Engineer: The target is a DUF1877 family protein from Paenibacillaceae.
Target sequence: MSSEMINSSYYVGFEGEPELTLIYENLNDRYELRLWNGYFETLLDCMFEQVTDQSGILYEYSIYEGWYEESPWEIKNIKEAIQLFKSFDATKLTEDRVKVSKNIIATLPALASDIVTFLEQAITNGNRVFIVYE
Starting nanobody: DVQLVESGGGLVQAGGSLRLSCAASGFTFSDYKMYWGRQAPGKGREWVSGIWAGSGNTAYAKSVKGRFTISRDNAKNTLYLQMNNLKPEDTALYYCARKEEWYFGIYYWGQGTQVTVSS

Analyst: All structures and binding effects here are computed, not measured.

Engineer: How is binding affected by the binder swaps Asn57→Tyr and Phe104→Gly?

Analyst: Very negatively, by prediction. In the parent, CDR2's Asn57 hydrogen-bonds to the backbone of target Phe48 and Val51, while CDR3's Phe104 rests against target Tyr64, Tyr68 and Tyr133. The variant has no reliable placement, and either swap could be responsible.

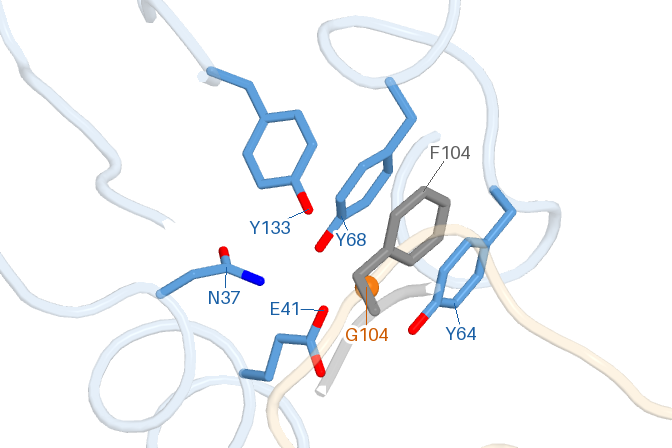
Phe104→Gly near target Tyr64, Tyr68 and Tyr133, with the old side chain gray, the new residue orange and target residues blue. Only one of the repeated predictions is pictured each time, with dashes for its possible hydrogen bonds; some don't hold up in repeat predictions, and the text doesn't count them.

Engineer: Do Thr58→Trp and Glu101→Arg hurt or help?

Analyst: They hurt predicted binding badly. CDR2's Thr58 grazes target Phe48 and Gln54, and CDR3's Glu101 sits near the like-charged target Asp45. Arginine should ease that repulsion, so tryptophan's bulk may be the problem, but there is no dependable complex to confirm it.

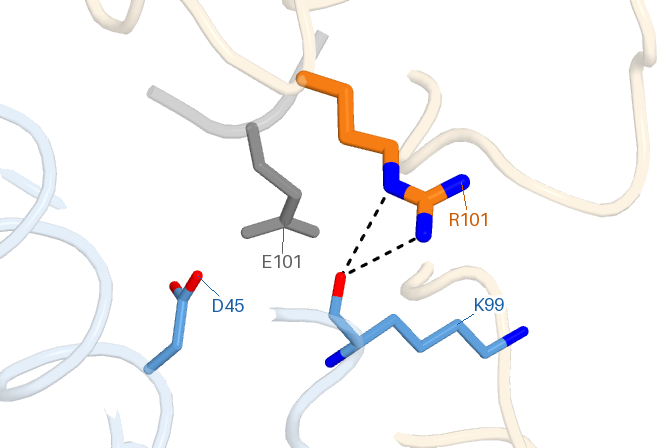
Glu101→Arg beside target Asp45 and Lys99.

Engineer: Assume Glu101→Asp and Trp102→Glu are introduced. Is binding predicted to drop?

Analyst: Yes, it's predicted to drop. CDR3's Trp102 lies against target Trp36, Gly38 and Val100. The new contacts are uncertain, but the pair keeps one acid and adds another, plausibly a poor match for that nonpolar patch.

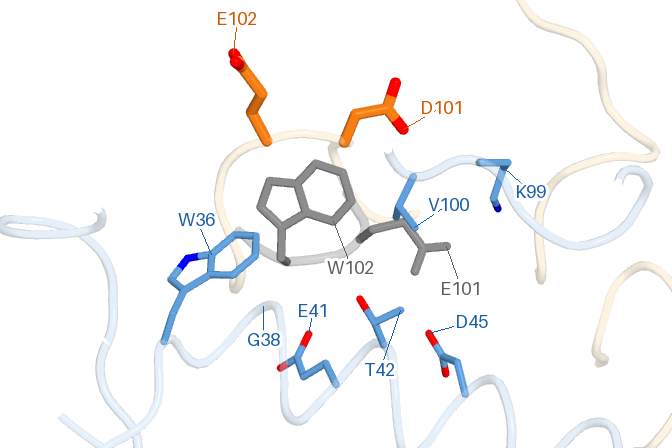
Glu101→Asp and Trp102→Glu overlaid on the parent's pose, near target Trp36, Asp45 and Val100.

Engineer: Consider Lys33→Phe with Ser55→Asn. Does that raise, lower or preserve binding?

Analyst: It lowers predicted binding sharply. CDR1's Lys33 forms a salt bridge with target Asp45 and hydrogen-bonds to target Tyr61 and Tyr64. CDR2's Ser55 bonds to target Glu49. Phenylalanine cannot replace lysine's polar contacts, though with no clear pose I can't apportion the loss.

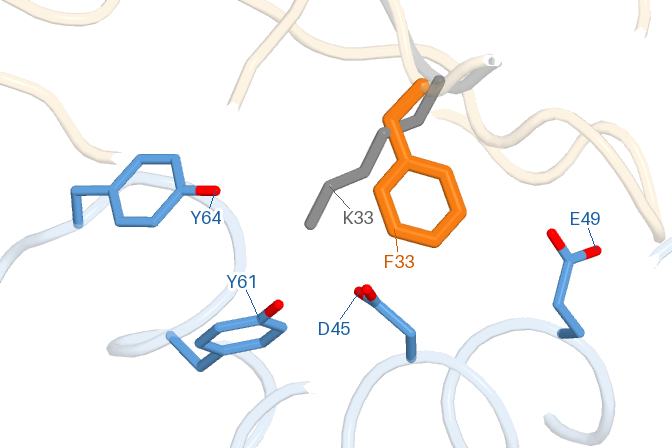
Lys33→Phe overlaid on the parent's pose, near target Asp45, Tyr61 and Tyr64.

Engineer: How do Trp102→Glu and Phe104→Gly affect binding?

Analyst: Negatively, in the prediction. CDR3 gives up the rings that meet target Trp36 and the target's tyrosine cluster. Lost packing is a likely cause, although the variant's placement is unresolved.

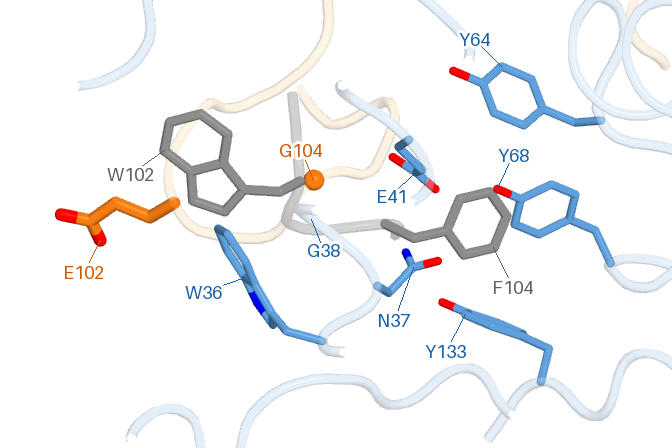
Trp102→Glu and Phe104→Gly overlaid on the parent's pose, near target Trp36, Tyr64 and Tyr133.

Engineer: Say whether Lys33→Asn with Lys99→Arg hurts or helps.

Analyst: It's predicted to hurt. Binder Lys33 pairs with target Asp45, and binder Lys99, in CDR3, with target Glu41. No trustworthy pose emerges, but asparagine lacks the charge and arginine changes its geometry, so either salt bridge could suffer.

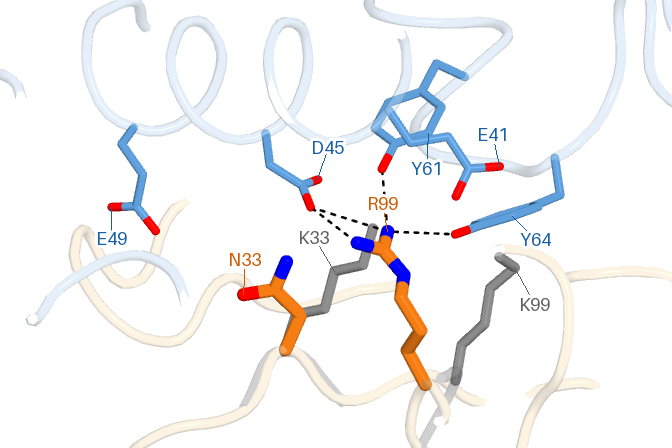
Lys33→Asn and Lys99→Arg near target Glu41 and Asp45.

Engineer: Suppose we make Trp102→Phe and Phe104→Gly. Is binding predicted to drop?

Analyst: No, it's predicted to rise, and this becomes the parent. Phe102 still meets target Trp36 and Gly38, and its backbone bonds to target Asn37 and Glu41. Gly104 trades ring packing for a backbone bond to target Tyr133. Binder Tyr103 and Gly105 gain hydrogen bonds, while binder Lys33 and Tyr35 each lose one. The Glu102/Gly104 variant differs only at 102, so phenylalanine beats glutamate there, probably by suiting the nonpolar patch.

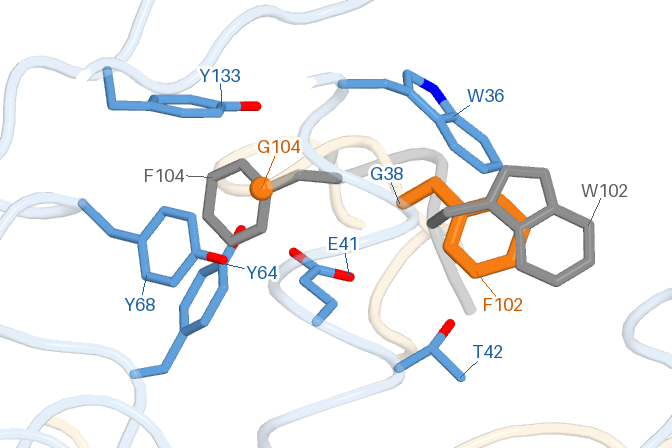
Trp102→Phe and Phe104→Gly near target Trp36, Gly38, Glu41 and Tyr133.

Engineer: Consider Ala53→Pro with Gly104→Phe. Is binding raised, lowered or preserved?

Analyst: Raised, by prediction, and both swaps carry forward. CDR2's Pro53 brushes target Glu49 and Arg97, where alanine has no lasting contact. Phe104 finds no steady partner and several CDR3 backbone bonds disappear, but binder Tyr35 regains its bond to target Ser62, and binder Trp52 and Ser55 add contacts with target Glu49. Proline may steady CDR2, though its effect isn't isolated.

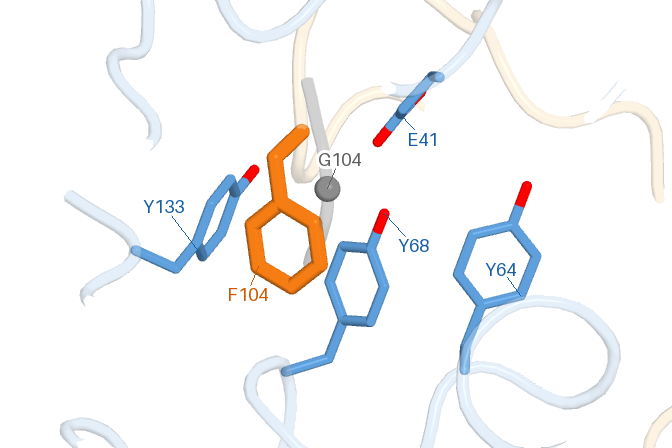
Gly104→Phe near target Glu41, Tyr64, Tyr68 and Tyr133.

Engineer: How is binding affected by Asn57→Arg and Phe104→Gly?

Analyst: Very negatively, as modelled, with no settled pose. Asn57 bonds to the backbone of target Phe48, whereas Phe104 has no stable contact to lose. Since an earlier parent tolerates Gly104, I suspect the long arginine fits poorly.

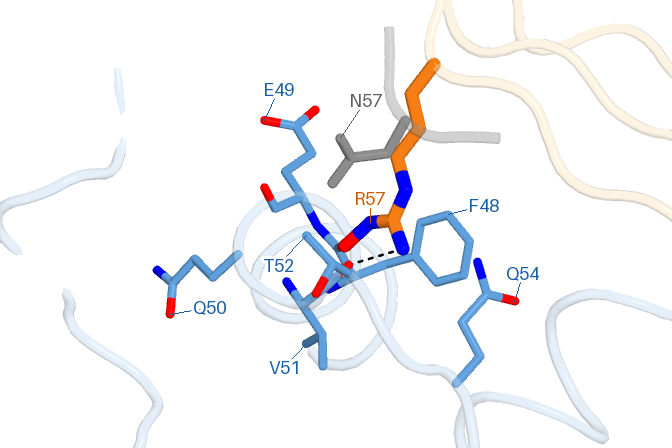
Asn57→Arg near target Phe48, Val51 and Gln54.

Engineer: Do Tyr35→Phe and Phe104→Met hurt or help?

Analyst: They hurt predicted binding. In CDR1, Phe35 still leans on target Tyr64 but lacks the hydroxyl that bonds to target Ser62's backbone. Met104 gains packing against target Tyr64, Tyr68 and Tyr133, so the missing bond may outweigh that gain.

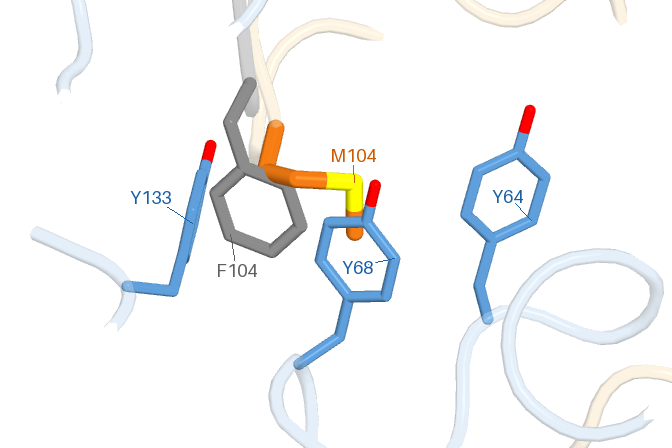
Phe104→Met beside target Tyr64, Tyr68 and Tyr133.

Engineer: Assume Glu101→Arg and Phe102→Gly are introduced. Does predicted binding drop?

Analyst: No, it's predicted to stay about level, and the parent is kept. Arg101 turns repulsion from target Asp45 into a salt bridge. Gly102 makes a backbone bond to target Glu41 but loses the ring's contacts with target Trp36, Gly38 and Val100. Gain and loss may cancel.

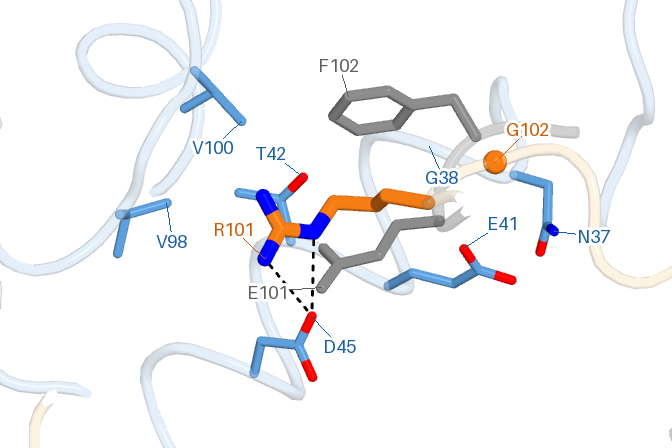
Glu101→Arg and Phe102→Gly near target Glu41, Asp45 and Val100.

Engineer: Consider Tyr35→Asp with Phe104→Tyr. Does that raise, lower or preserve binding?

Analyst: It greatly lowers predicted binding, leaving the complex ill-defined. Phe104 has no steady contact in the parent, while Tyr35 engages target Ser62 and Tyr64. A short, charged aspartate probably cannot do either job, though Tyr104 may contribute to the loss.

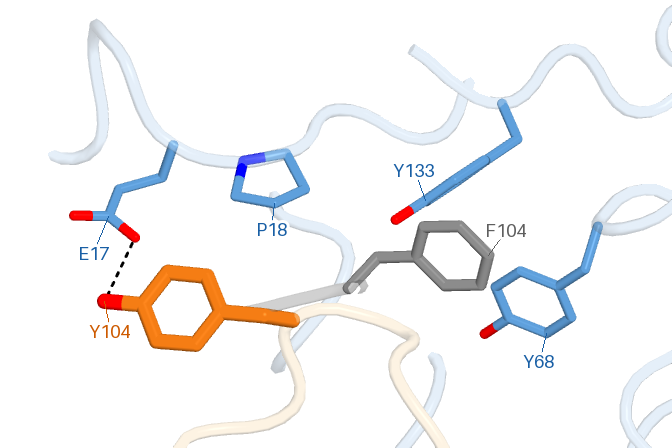
Phe104→Tyr near target Glu17, Pro18, Tyr68 and Tyr133.

Engineer: How do Asn57→Phe and Tyr103→Phe affect binding?

Analyst: Very negatively, by prediction. Tyr103 lies against target Glu17 and Pro18, and phenylalanine keeps its ring. At binder position 57, it removes the amide that suits target Phe48's backbone. The new contacts are unclear, but a larger residue at 57 again accompanies a steep loss.

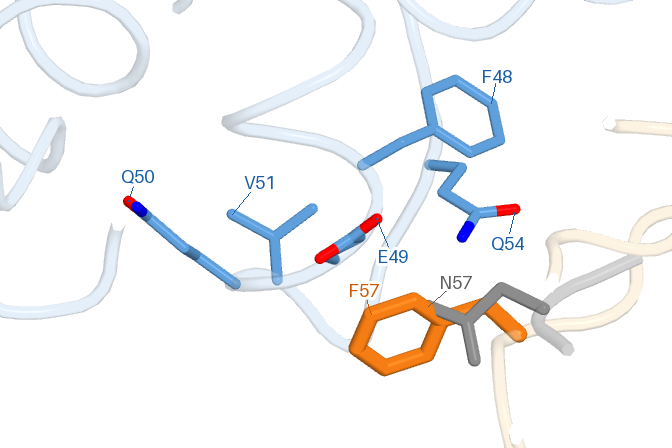
Asn57→Phe near target Phe48, Val51 and Gln54.

Engineer: Say whether Thr58→Ala with Ile106→Ser hurts or helps.

Analyst: It helps predicted binding, giving a new parent. Ala58 still skims target Phe48 but no longer Gln54, and neither residue at CDR3 position 106 holds a target contact. Elsewhere, binder Phe104 settles against target Gly38 and Glu41, and binder Glu101 no longer crowds target Asp45. Binder Lys99 leaves target Tyr64, and binder Phe102 leaves target Trp36. The swaps' own contacts don't explain the gain, which may come from CDR3 rearranging.

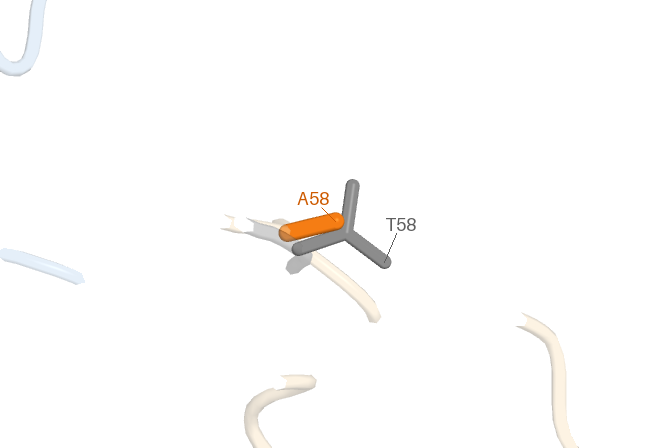
Thr58→Ala, with no target residue close enough to draw.

Engineer: Suppose we introduce Trp52→Arg and Phe104→Leu. Is binding predicted to drop?

Analyst: Yes, it's predicted to drop steeply. CDR2's Trp52 bonds to target Asp45 and covers target Phe48, Glu49 and Ser62, while Phe104 meets target Trp36, Gly38 and Glu41. The variant can't be placed reliably. Despite the nearby acids, arginine may be a poor substitute for that broad ring, and leucine may cost packing too.

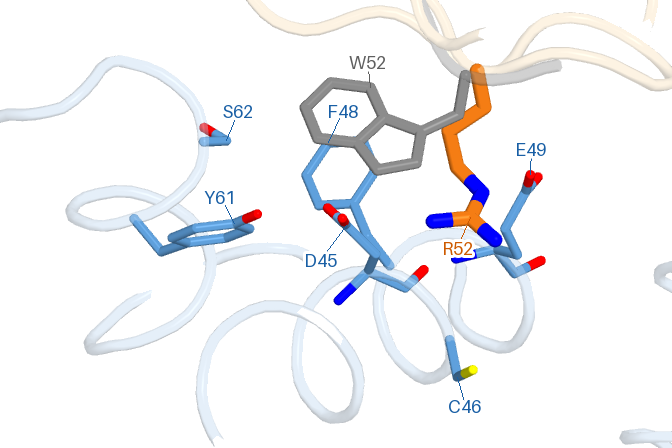
Trp52→Arg overlaid on the parent's pose, near target Asp45, Phe48, Glu49 and Ser62.

Engineer: Which design ranks highest overall?

Analyst: The one carrying Ala53→Pro, Thr58→Ala, Trp102→Phe and Ile106→Ser, which is predicted to be far better than the start and has a confidently modelled interface.
Its sequence: DVQLVESGGGLVQAGGSLRLSCAASGFTFSDYKMYWGRQAPGKGREWVSGIWPGSGNAAYAKSVKGRFTISRDNAKNTLYLQMNNLKPEDTALYYCARKEEFYFGSYYWGQGTQVTVSS

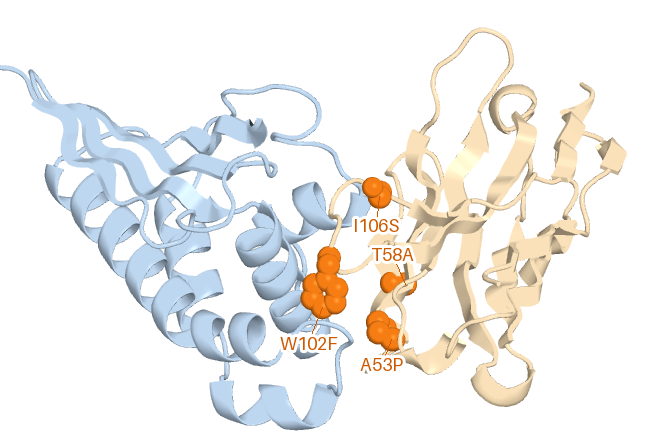
The final complex, with the target pale blue, the binder pale orange and side chains that differ from the start as orange spheres.

Engineer: What does this target want from a binder?

Analyst: The predictions favor positive charges facing its helical acids: binder Lys33 at target Asp45, and binder Lys99 at target Glu41. They favor rings that also hydrogen-bond, with binder Tyr35 reaching target Ser62 and binder Trp52 reaching target Asp45. Compact polar residues suit CDR2, where Ser55 meets target Glu49 and Asn57 meets target Phe48's backbone.

Aromatic packing completes the interface: binder Phe102 on target Val100, binder Phe104 on target Trp36 and Gly38, and binder Trp47 and Tyr107 on target Tyr64. Proline at binder position 53 and small residues at 58 and 106 accompany gains.

In the binder, the predictions argue against bulk at 57 or 58, glutamate at 102, and replacing Lys33, Tyr35 or Trp52. Because the swaps come in pairs, most of these single-position preferences remain inferences.